A histidine projects from a helix of the small ribosomal subunit protein eS12 of Dictyostelium discoideum, with hydrophobic side chains on one side and charged ones on the other. This is the site addressed by a 71-residue helical minibinder. All structures here are predictions, and each effect on binding is judged from a computed interface score rather than an experiment.

Target sequence: MEGDAPVIAANPLEKNTDPMVALQKVIKESLAVQGVARGLHETVKALDKRTARLCVLASNCDEPNFVRLVKALATEHNIPLIEVPDNKALGEWAGLCKLDKDLAARKVVACSTLVIKTFGKESDDYKFLMEYISKQ

Starting binder: MDETEGEEEAARMMREFLRYIRSTDDDDDDDPWFSAATDEIFIQYLNAIMQFIEKNGLFSPEFLRRALREA

The two are predicted to dock like this:
Amino acid sequence: MEGDAPVIAANPLEKNTDPMVALQKVIKESLAVQGVARGLHETVKALDKRTARLCVLASNCDEPNFVRLVKALATEHNIPLIEVPDNKALGEWAGLCKLDKDLAARKVVACSTLVIKTFGKESDDYKFLMEYISKQ
Amino acid sequence: MDETEGEEEAARMMREFLRYIRSTDDDDDDDPWFSAATDEIFIQYLNAIMQFIEKNGLFSPEFLRRALREA
């Protein structure tokens, strides 16, 4: 037995293996340049106008007709779409929350969908995420 | 009712829906609370369209994509 820490092996800060972590960082980068649209009607508008570069949709969205519409628009306009399992996590990543003294989120507003219109930079996280989506 | 008439009406409803969406202000981050109220109206409108489509036996991804493309 030894002090092997497989999680530590992923600690080289330039790389990650979790697409949800990469997505969170890409969303943060886009928020910094005001490149994120959040909410149902803003998402549909951005997909319809082709200003959306990436669509993020929560799997636990309870509006099935909205999900059908978003998927149809993304497919018709060849916009990449990634699903996340939890709309509260997406809300936190989208900045729809209050932070406490420890910078932990509280009072999170659930976000069922958002789109990225402008990526903040072409980071390694961005590249990893795009490759992950292409292999889905 | 003629299937063609149902298809034309569904396509018209989708076209009017997208015209409504396109006419809203492009200021993306107006007021989050105002956006939430707009989302409720948006969903009611969408659900009415989809209910009409389903009732008329037009419920298919191919029809939806074509209607969106032509709008």

The histidine is the target's H41. Its hydrophobic neighbours include L40, V44, F66 and L69, and its charged ones E42, K45 and D48. Substitutions are always in the binder, and each trial is compared with the running best, initially the starting design.

Trial 1. What does T38->R do in the binder's second helix?

Result: The modelled interface improves. Threonine rests against the target's H41, whereas the longer, positive arginine reaches E42 and forms a salt bridge, the likely source of the gain. T38->R is carried forward.

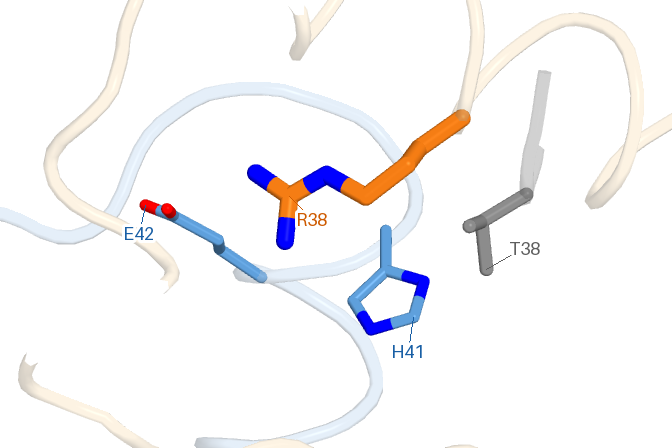
T38->R beside the target's H41 and E42, with the old side chain gray, the new one orange and target residues blue. Throughout, dashed lines are the polar contacts of just the one model drawn; a bond that most other predictions lack is treated as absent in the text.

Trial 2. How does F42->L + L68->D fare, spanning the second and third helices?

Result: It is inferior by the score. The binder's F42 touches the target's L40, H41, V44 and F66, but leucine reaches only L40 and H41. At binder position 68, aspartate gains a hydrogen bond to the target's H77, yet gives up L69 and A72 and brings negative charge near D48 and E76. Either substitution could be responsible.

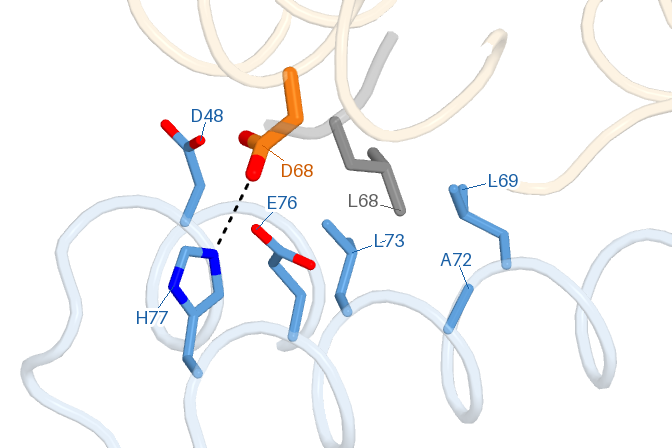
L68->D among the target's D48, L69, A72, L73, E76 and H77.

Trial 3. What follows from L64->N in the third helix?

Result: The score is essentially unchanged, and the running best stays. Leucine lies against the target's R68 and A72, while asparagine makes no lasting contact. A new salt bridge from the binder's E54 to the target's R68 may offset the loss.

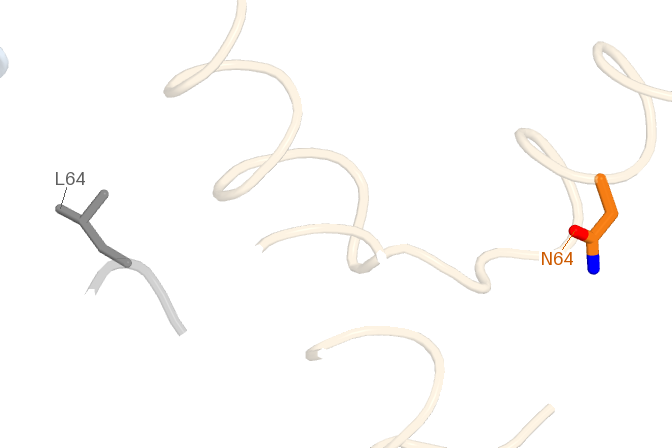
L64->N, with the old binder laid onto the new pose and no target residue near enough to draw.

Trial 4. What happens with D29->E + F42->Y, the first of them in the loop after the first helix?

Result: The modelled interface deteriorates, and the binder shifts. Glutamate loses the salt bridge that D29 makes with the target's K45. Tyrosine retains only H41, perhaps because its hydroxyl suits the hydrophobic patch poorly, although the two effects cannot be separated.

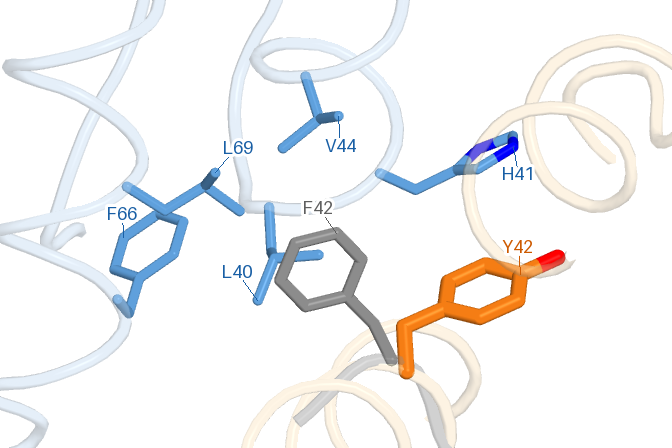
F42->Y with the target's L40, H41, V44, F66 and L69.

Trial 5. And F42->Y + R69->L?

Result: This pair is far inferior by the score. The binder's R69, in the third helix, only grazes the target's E76 beforehand, so suspicion falls on replacing the well-packed F42. However, the variant cannot be placed reliably on the target, so there are no new contacts to explain the size of the drop.

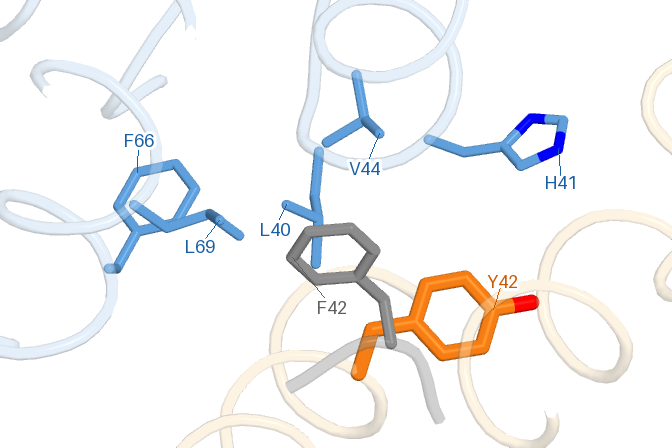
F42->Y shown against the target's L40, H41, V44, F66 and L69.

Trial 6. How does L18->R + F42->W compare, involving the first and second helices?

Result: The modelled interface deteriorates. Arginine keeps leucine's contact with the target's D48 and adds a salt bridge to it. Tryptophan, possibly too bulky for phenylalanine's place, holds only H41, and the binder's salt bridges to E42 and K45 from R38 and D29 disappear.

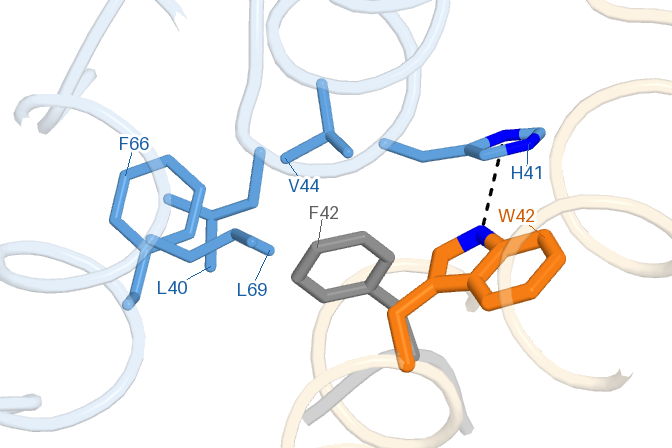
F42->W near the target's L40, H41, V44, F66 and L69.

Trial 7. What comes of D26->S + L64->F, in the long loop and third helix?

Result: The design is far superior by the score. Serine exchanges a salt bridge to the target's K45 for a hydrogen bond to E42, plausibly easing the approach of an acidic loop to that glutamate. Phenylalanine covers the target's L69 as well as R68 and A72. The pose shifts, and the binder's E54 pairs with R68. Neither substitution can claim sole credit, and both are kept.

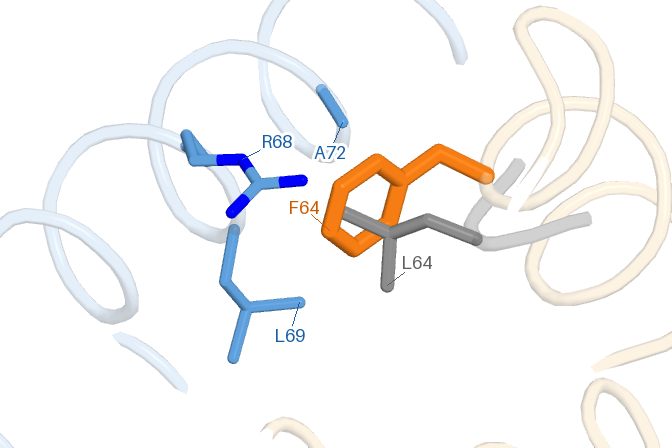
L64->F against the target's R68, L69 and A72.

Trial 8. What is the effect of E54->Y + F64->M?

Result: The score rates it inferior. Tyrosine in the second helix forfeits the salt bridge to the target's R68 and finds no stable partner. Methionine still touches R68 and A72 but misses L69, suggesting that a broad ring covers this surface more fully.

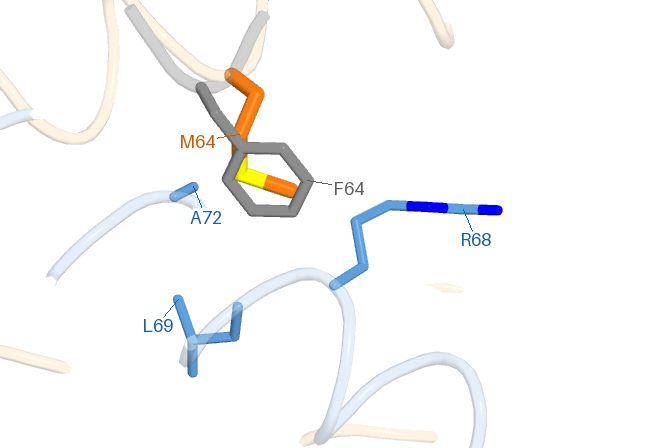
F64->M alongside the target's R68, L69 and A72.

Trial 9. How does the loop respond to S26->E?

Result: The modelled interface deteriorates. Glutamate forms a salt bridge with the target's K49 but loses serine's hydrogen bond to E42. As this substitution stands alone, it suggests that a small, neutral hydrogen-bond donor suits the position better than an acid.

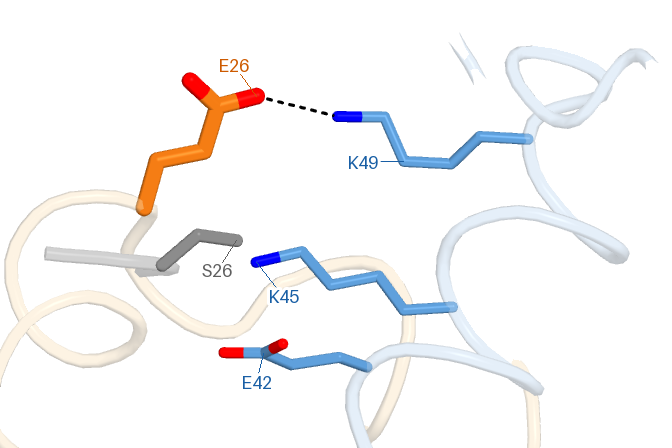
S26->E with the target's E42, K45 and K49.

Trial 10. What about R65->N + L68->W, both in the third helix?

Result: By the score, it is much inferior. Asparagine loses arginine's contact with the target's E76 and merely brushes A72. Tryptophan trades leucine's contacts with A72 and E76 for V44, D48 and L69. Meanwhile the binder's I21 stops packing against H41, and its R22 against D48 and K49, so the large ring may be crowding the first helix.

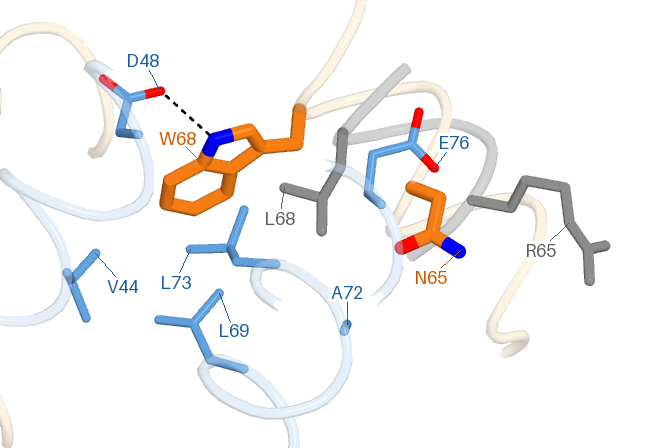
L68->W and R65->N with the target's V44, D48, L69, A72, L73 and E76.

Trial 11. What does A71->Q do at the binder's C-terminus?

Result: The modelled interface holds level. Neither side chain has a persistent contact with the target, which fits the lack of effect. Alanine stays.

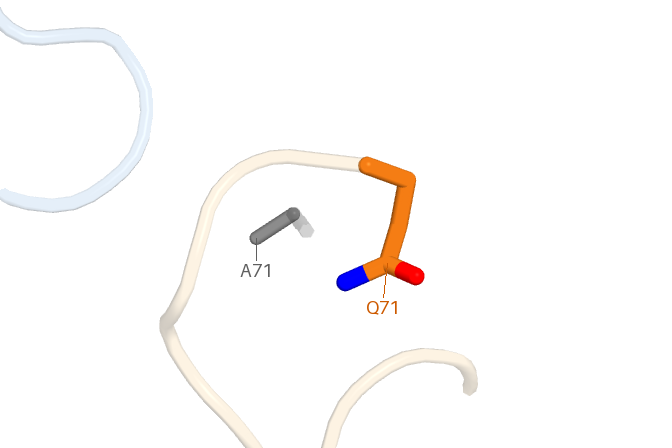
A71->Q, with the old binder overlaid on the new pose and no target residue close enough to show.

Trial 12. Where does I21->Q + F42->A lead?

Result: The modelled interface deteriorates sharply. Isoleucine in the first helix lies against the target's H41 and K45, whereas glutamine hydrogen-bonds to H41 but lets go of K45. Alanine keeps none of phenylalanine's contacts, probably leaving the hydrophobic patch uncovered.

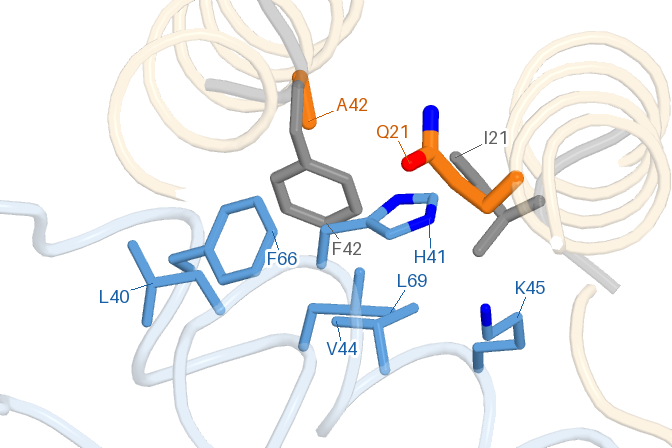
I21->Q and F42->A with the target's L40, H41, V44, K45, F66 and L69.

Trial 13. How does P32->D + F42->V perform, both in the second helix?

Result: It is inferior by a wide margin in the score. Proline only skims the target's L96, and aspartate does little more at L96 and V109. Valine retains just H41, so lost packing on L40, V44 and F66 is the likelier cause.

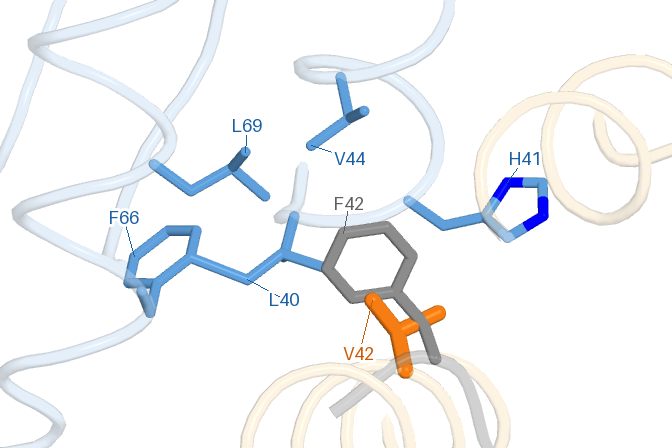
F42->V facing the target's L40, H41, V44, F66 and L69.

Trial 14. What changes with D29->A + S35->M, in the long loop and second helix?

Result: The modelled interface improves. Neither old residue has a steady contact in the running best. Alanine now sits against the target's E42 without a repelling charge, and methionine spreads over the target's R38, G39 and L96. The binder's D30 also gains a salt bridge to that arginine. The pair seems to widen the interface, and both substitutions are carried forward.

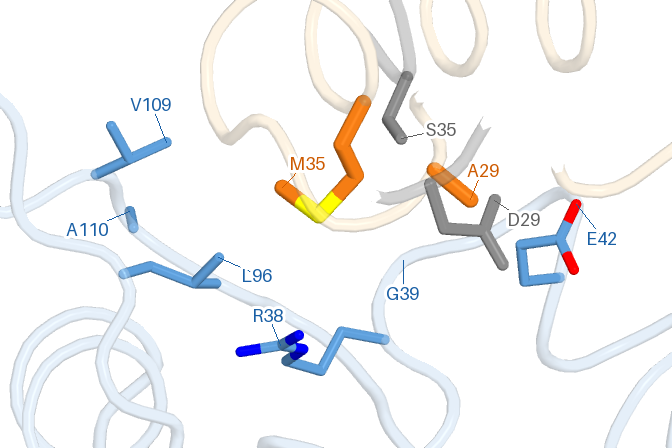
S35->M and D29->A with the target's R38, G39, E42, L96, V109 and A110.

Trial 15. What does P61->D do just before the third helix?

Result: The variant is inferior by the score. Proline has no regular target partner, while aspartate forms a salt bridge with the target's R68. That arginine, however, loses the binder's E54 and F59, so the new pairing apparently displaces a better arrangement.

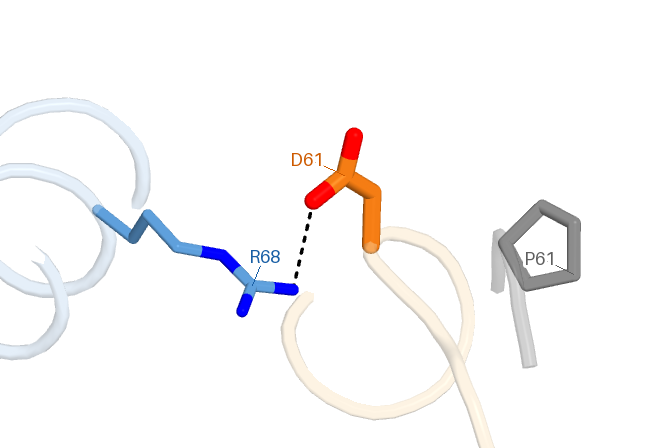
P61->D and the target's R68.

Trial 16. How does I53->F + L68->I turn out?

Result: The modelled interface deteriorates. Binder position 53, in the second helix, has no consistent target contact with either residue. Isoleucine at 68 keeps the target's A72 and L73 and swaps E76 for L69. These small differences do not clearly explain the decline.

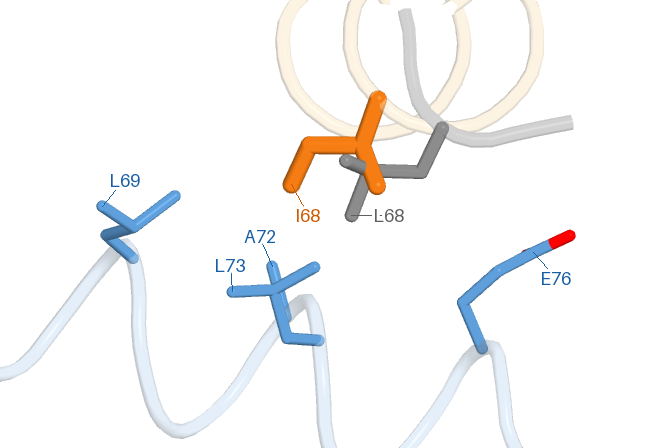
L68->I beside the target's L69, A72, L73 and E76.

Trial 17. What happens with L18->I + I21->E in the first helix?

Result: The score places it far below the running best. Isoleucine at 18 loses leucine's contact with the target's D48. Glutamate hydrogen-bonds to H41 but no longer packs against K45. The binder's T24 and S26 also lose hydrogen bonds to H41 and E42, suggesting that the disturbance spreads into the loop.

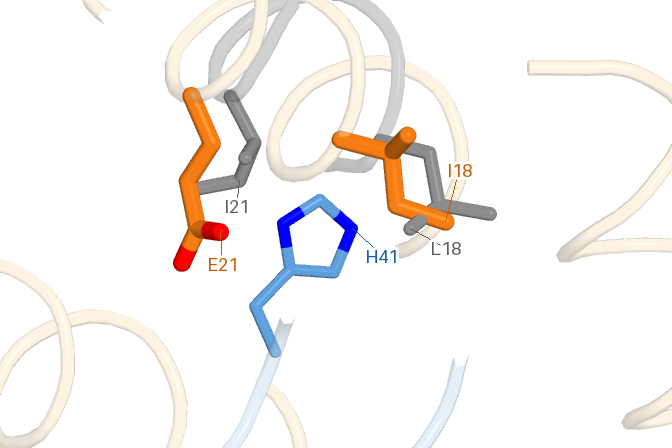
I21->E and L18->I near the target's H41, with the old binder laid onto the new pose.

The overall best is the design from trial 14, carrying D26->S + D29->A + S35->M + T38->R + L64->F. It is far superior to the start by the score, and its interface is predicted with confidence.

Final binder: MDETEGEEEAARMMREFLRYIRSTDSDDADDPWFMAARDEIFIQYLNAIMQFIEKNGLFSPEFFRRALREA

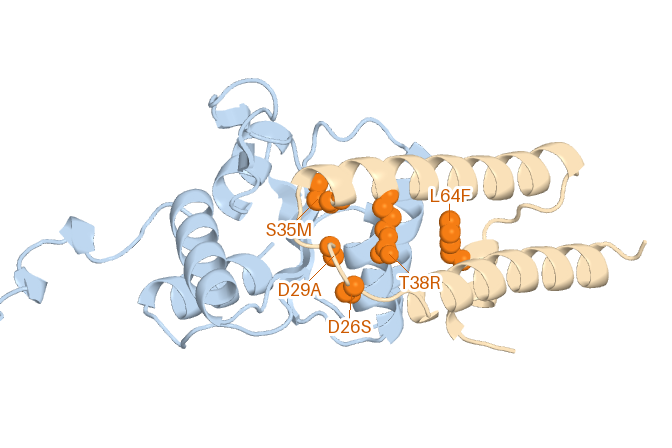
The whole final complex, with the target pale blue, the binder pale orange and side chains that differ from the start as orange spheres.

The predictions favor a hydrophobic core: binder F42 against the target's L40, H41, V44 and F66, I21 against H41 and K45, an aromatic ring at 64 over R68, L69 and A72, and leucine at 68 against A72 and L73. Every replacement at binder positions 21, 42 and 68 accompanies a poorer score, though always alongside another substitution.

Around that core, they favor arginine at binder position 38 and small, neutral residues at 26 and 29, all facing the target's E42. Methionine at 35 extends the packing toward L96, while the binder's E54 and F59 engage the target's R68. They argue against resizing F42, putting polar residues at 21, placing acids at 26 or 68, and adding a salt bridge that costs existing contacts.